The target, a spore coat protein from Enterobius vermicularis: MINQKYVDGCAATPAADCTCNINPVDLFLNFAVTGPTTDANGCDSYTATCTCTAGNTNCQVQLFDAVALGGNNVGNVPFTGTLTMTVTCPPGSDGLFFRGTLTSGATSTTINNFMSANCVNA

The starting binder, a 76-residue minibinder: QSPEEMEKYLINQYGDDPKELLELIKEIHSKSERSLERYRKMPPSPKVDEAIEELEGARESAEILIKKYEEKVKNQ

Structure prediction before any mutation:
Amino acid sequence: MINQKYVDGCAATPAADCTCNINPVDLFLNFAVTGPTTDANGCDSYTATCTCTAGNTNCQVQLFDAVALGGNNVGNVPFTGTLTMTVTCPPGSDGLFFRGTLTSGATSTTINNFMSANCVNA
Amino acid sequence: QSPEEMEKYLINQYGDDPKELLELIKEIHSKSERSLERYRKMPPSPKVDEAIEELEGARESAEILIKKYEEKVKNQ
């Protein structure tokens, strides 16, 4: 058990402030979710992937400010191919709200303050 | 969220294939159960309490729809 508790580093990690208290895998519908990993700020980070089947014309990620899907929509991001969302719980969220950076091809969009998501592949 | 509202949302987004809807509803139910287990262990707060209430409603609605859609799939 070497150096598990005492990491010498330049980063002060406010783990309680940017730890996700709920795993996105439990709130995101129809995503492949991996993580957590630790980002450059010492915070939990997840990767959520949404795939658009070839020929489908209504592929989009929908983000909601509630845990129930279909509620108040705070973001719609249409895409083709594969969309990757990097998901964090920023300081001040109490680990209850997410920040997502959605990347599809060269396009990147950041949405704040959501609690649930749906990957619509239709 | 009532069962009717959940069903309408899912059909609008994914179409009306009973087998596909049943799998999505089962996923919602499973996620609601896991999320509830986690939220119920958190310190009480207005946001945690609101999330619990919403997830209980979603779980109940999903349970109703699972029974409905299992019957629909059985009768195909």

The binder's three helices meet a site combining the target's hydrophobic loop residues (Ile22, Leu29, Val67, Leu69, Leu96), acidic Asp26 and polar strand residues Gln62 and Asn118. Every binding verdict here, like every structure, comes from prediction rather than measurement. Replacements are made in the current lead, initially the starting binder.

Problem. Binder Lys31 hydrogen-bonds to the target backbone at Val25 and Phe28, and binder Arg34 salt-bridges target Asp26. What would you expect K31R with R34F to do to binding?

Solution. Probably weaken it greatly. Arg31 still finds target backbone, but Phe34 only grazes Asp26. Losing that charge pair may be the cost, although binder Arg38 forms a substitute.

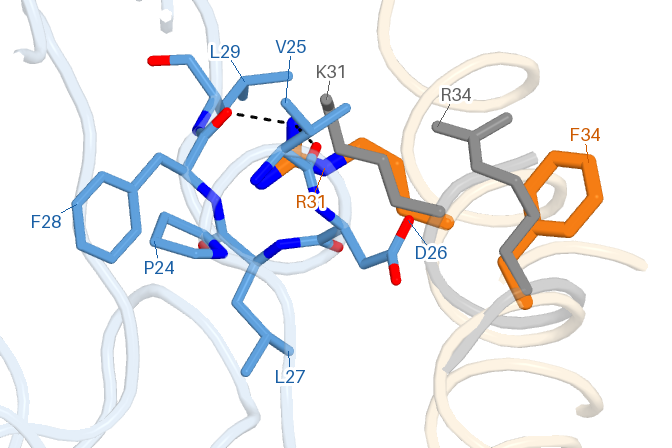
K31R and R34F near target Val25 through Leu29, with old side chains gray, new ones orange and target residues blue. Each close-up shows one of several predicted models, with close polar atoms joined by dashes; the discussion ignores those that don't recur across predictions.

Problem. Binder Tyr9 hydrogen-bonds to target Gln62 and Asn118 and lies against Phe64, Leu69 and Gly70. Binder Ile28 touches target Leu29 and Leu69. Do Y9K and I28Q together strengthen or weaken the complex?

Solution. They are predicted to weaken it severely, and no reliable pose emerges. Polar chains presumably suit this hydrophobic patch poorly, though either replacement could be responsible.

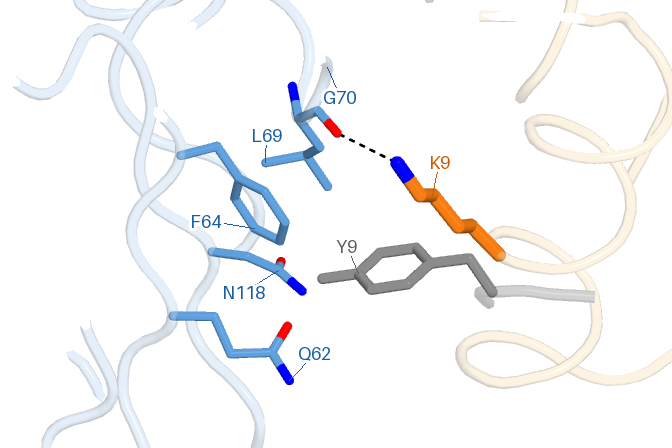
Y9K near target Gln62, Phe64, Leu69 and Asn118.

Problem. Binder Gln13 hydrogen-bonds to target Gln62 and touches Val120, while binder Ser35 bonds to the backbone of target Asp26. Does the design with Q13N and S35A bind less or more avidly?

Solution. More avidly, by prediction, and it becomes the current lead. The shorter Asn13 keeps both contacts, and Ala35 brushes target Ile22, Asp26 and Leu27. Reduced flexibility at 13 or alanine's preference for helices may help, but the effects cannot be separated.

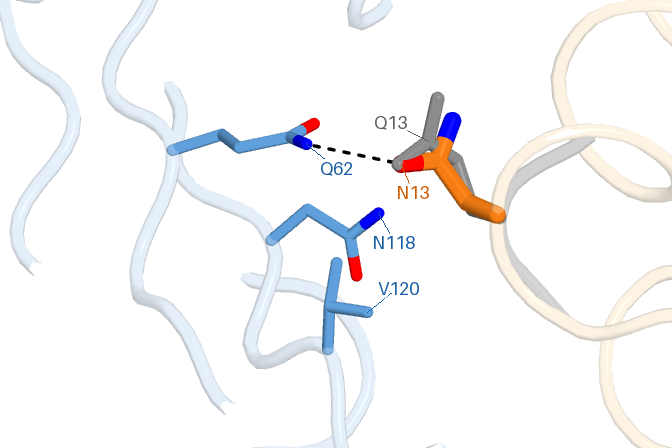
Q13N near target Gln62, Asn118 and Val120.

Problem. Binder Arg38, in helix 2, hydrogen-bonds to target Asn21 and rests on Ile22. Would R38Y strengthen the grip?

Solution. No, predicted binding stays roughly where it was, so Arg38 remains. Tyrosine loses the hydrogen bonds but still meets Ile22, and added packing elsewhere may compensate.

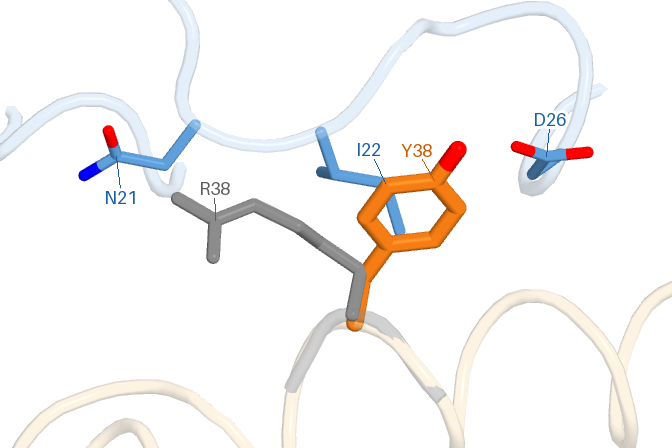
R38Y near target Asn21, Ile22 and Asp26.

Problem. Binder Lys31 still bonds to the backbone of target Val25 and Phe28. Is binding gained or reduced with K31R alone?

Solution. Neither, as modelled, and the current lead stays. Arginine bonds instead to the backbone of target Leu27 and Val67. This tolerance points to R34F as the likelier cause of the earlier pair's loss.

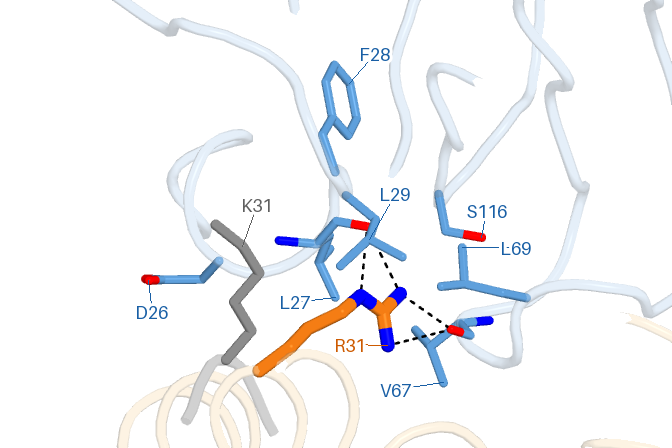
K31R near target Leu27, Val67 and Leu69.

Problem. Binder Asn13 contacts target Gln62 and Val120, and binder Ala35 sits lightly against target Ile22, Asp26 and Leu27. How do N13S and A35I together alter recognition?

Solution. Predicted recognition worsens sharply. Ser13 loses the Gln62 hydrogen bond, while Ile35 presses against all three neighbours. The missing bond, crowding by the branched isoleucine, or both could explain it.

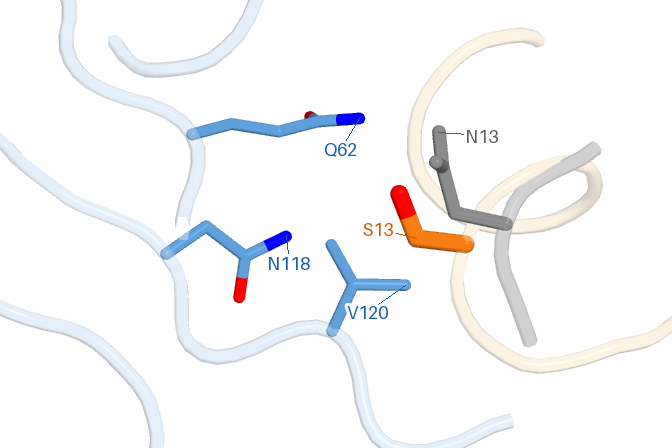
N13S near target Gln62, Asn118 and Val120.

Problem. Binder Tyr39, in helix 2, spans target Ile22 and Val67. What would you expect Y39Q to do, if anything?

Solution. Probably weaken binding considerably. Glutamine reaches only Ile22, and binder Tyr14 and Arg38 lose hydrogen bonds to the target backbone. The ring seems to bridge two hydrophobic loops in a way that a slim polar chain cannot.

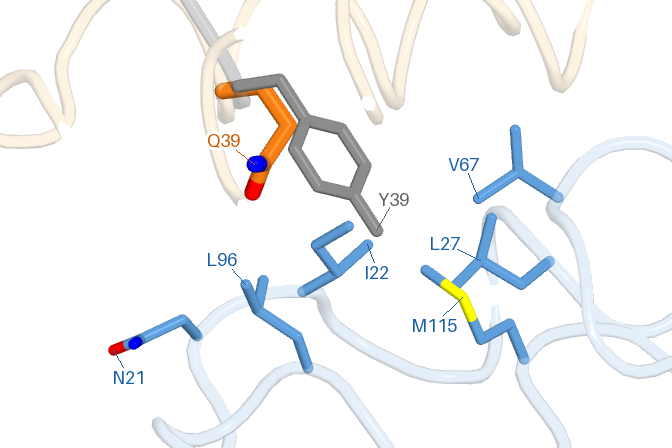
Y39Q near target Ile22 and Val67.

Problem. Binder Ala35 lies close to target Asp26, and Met42, in a binder loop, leans on target Asn21 and Leu96. Do A35S and M42T strengthen or weaken the complex?

Solution. They weaken the modelled complex greatly. Ser35 regains its backbone hydrogen bond to Asp26, but Thr42 hardly reaches target Ile22 and Leu96. Lost loop packing is a plausible cause, though undoing the alanine may also count.

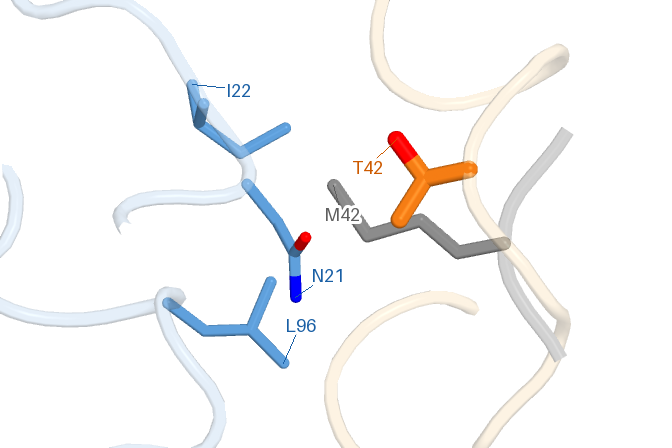
M42T near target Asn21, Ile22 and Leu96.

Problem. Binder Glu27 lies against target Leu29 and bonds to the backbone of Asn30. Does the E27R design bind less or more avidly than the current lead?

Solution. Far less avidly, in the prediction, with no dependable bound arrangement. Reversing the charge and swapping a hydrogen-bond acceptor for a longer donor probably disrupts the fit here.

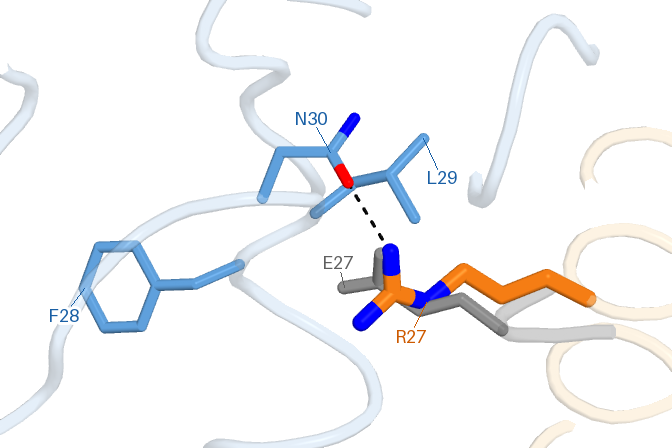
E27R near target Phe28, Leu29 and Asn30.

Problem. Binder Arg34 pairs with target Asp26, while Ala58, in binder helix 3, just reaches target Ala68. Would R34H with A58M strengthen the grip?

Solution. No, the computed grip is much weaker. Met58 gains packing against target Val67 and Ala68, but His34 loses the salt bridge. Binder Arg38 again pairs with Asp26 without rescuing the design. This suggests that Arg34 matters, although it is never replaced alone.

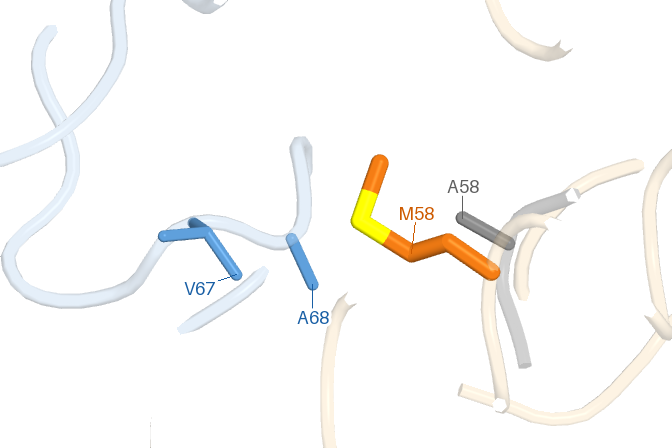
A58M near target Val67 and Ala68.

Problem. Binder Ala51, in helix 3, touches target Val67. Is binding gained or reduced with A51S?

Solution. Predicted binding is gained, and this design becomes the current lead. Serine keeps the Val67 contact. Binder Tyr9 and Lys47 add packing, while binder Tyr14 and Glu54 lose hydrogen bonds to the target backbone. These mixed shifts do not clearly explain the gain.

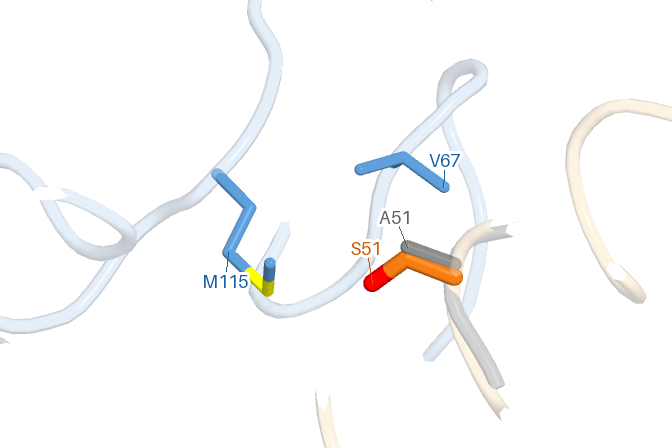
A51S near target Val67 and Met115.

Problem. Binder Met42 contacts target Asn21 and Leu96. How does M42L alter recognition?

Solution. Modelled recognition is essentially unchanged, so methionine stays. Leucine keeps Asn21 and trades Leu96 for target Ile22, suggesting that another sizeable hydrophobic chain can serve here.

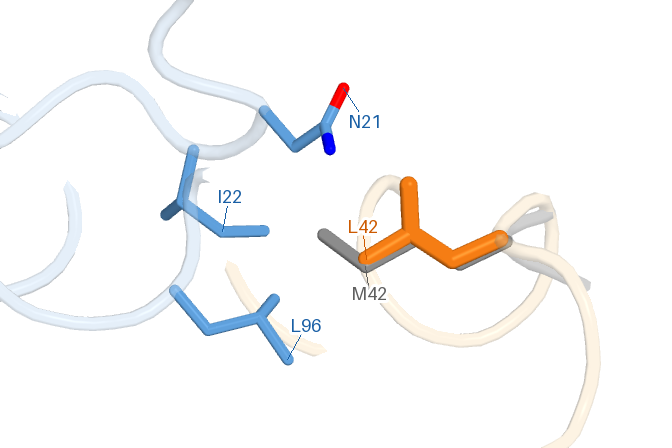
M42L near target Asn21, Ile22 and Leu96.

Problem. Binder Ser30, in helix 2, makes no lasting target contact. What would you expect from S30T?

Solution. Probably nothing: predicted binding is similar, and serine is retained. Threonine also stays clear of the target, so its extra methyl group presumably has little to act on.

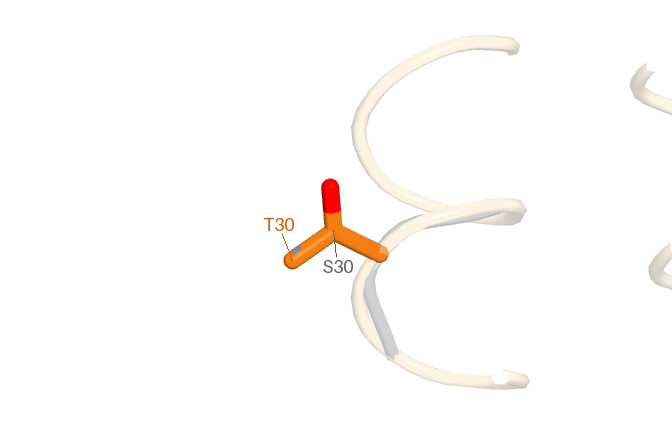
S30T, with no target residue close enough to draw.

Problem. Binder Ala62, in helix 3, has no consistent partner on the target. Does A62S strengthen or weaken the complex?

Solution. It is predicted to do neither and is not kept. Serine finds no partner either. Binder Tyr14 recovers a bond to the backbone of target Cys119, without evident benefit.

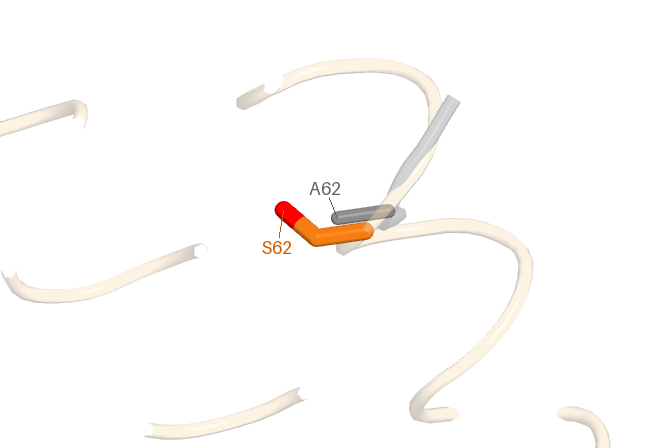
A62S, with no target residue within drawing range.

Problem. Binder Tyr14 hydrogen-bonds to target Asn118 and touches Val120, and binder Tyr39 covers target Ile22 and Val67. Does the design with Y14F and Y39W bind less or more avidly?

Solution. Much less avidly, as computed. Phe14 still packs but lacks the bonding hydroxyl. Trp39 extends to target Met115, while binder Arg38 loses its bonds to target Asn21. The missing hydroxyl or the bulkier ring could be at fault.

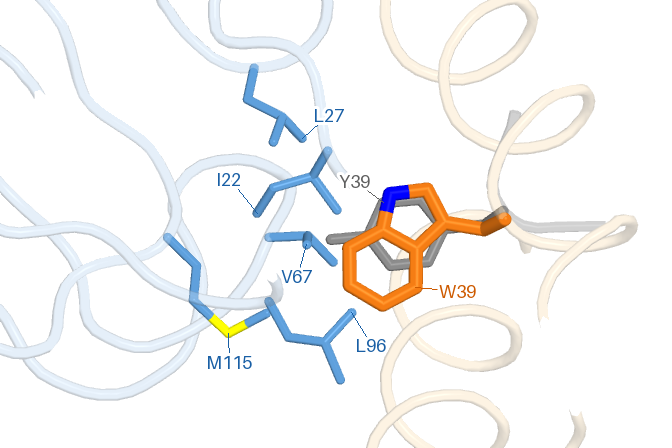
Y39W near target Ile22, Val67 and Met115.

Problem. Binder Glu54, in helix 3, rests against target Val67. Would E54L strengthen the grip?

Solution. No, expected binding stays about level, and glutamate remains. Leucine also meets Val67, so this contact apparently needs no negative charge.

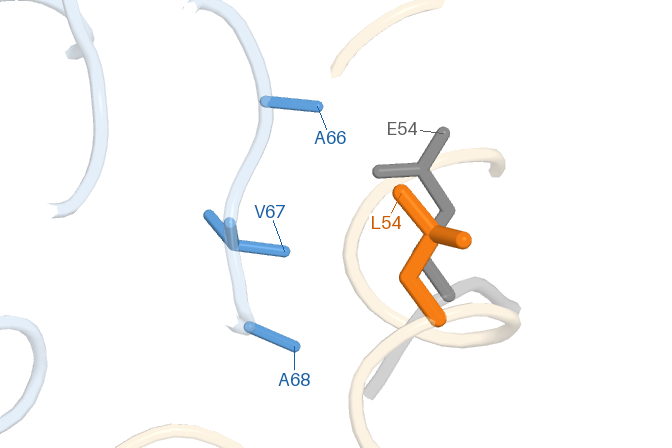
E54L near target Ala66, Val67 and Ala68.

Problem. With binder Glu54 still against target Val67, is binding gained or reduced with E54R?

Solution. Predicted binding is greatly reduced, and no trustworthy pose results. Since leucine is tolerated, arginine's positive charge or length is a likelier cause than loss of the acid.

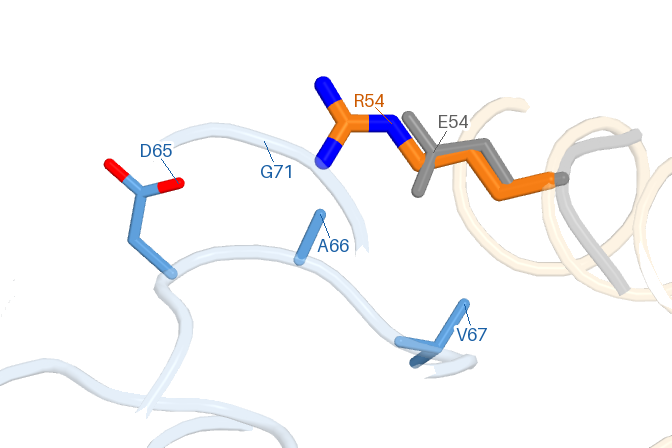
E54R laid onto the earlier design's pose, near target Asp65, Ala66 and Val67.

The best design carries Q13N, S35A and A51S and is predicted to bind far better than the start, with a confidently modelled interface: QSPEEMEKYLINNYGDDPKELLELIKEIHSKSERALERYRKMPPSPKVDESIEELEGARESAEILIKKYEEKVKNQ

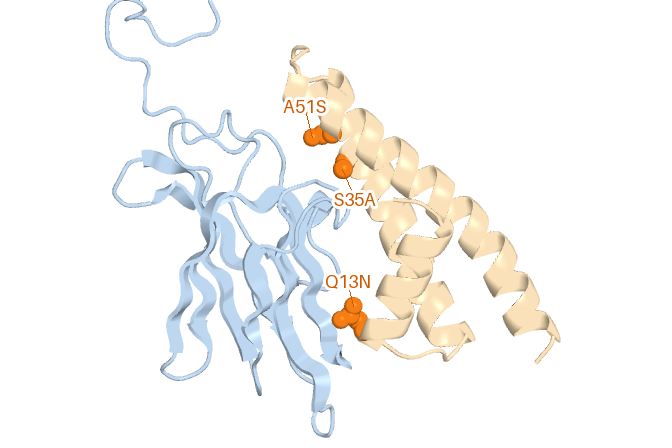
The whole final complex, with the target pale blue, the binder pale orange and side chains that differ from the start as orange spheres.

The predictions favor a binder whose helix 1 combines packing with hydrogen bonds, using Tyr9, Asn13 and Tyr14 against the target strands around Gln62, Asn118 and Val120. In helix 2, they favor Glu27 and Ile28 against target Leu29, lysine or arginine at 31 for the target backbone, Arg34 opposite target Asp26, a small alanine at 35, and Tyr39 across target Ile22 and Val67. Beyond that helix, methionine or leucine suits binder position 42, while Ser51 and either glutamate or leucine at 54 suit the face that meets target Val67.

The predictions argue against arginine at binder positions 27 and 54 and glutamine at 39. Evidence from paired replacements also cautions, less directly, against giving up Tyr9, Tyr14, Ile28 or Arg34, shortening 13 or 42, and adding bulk at 35 or 39.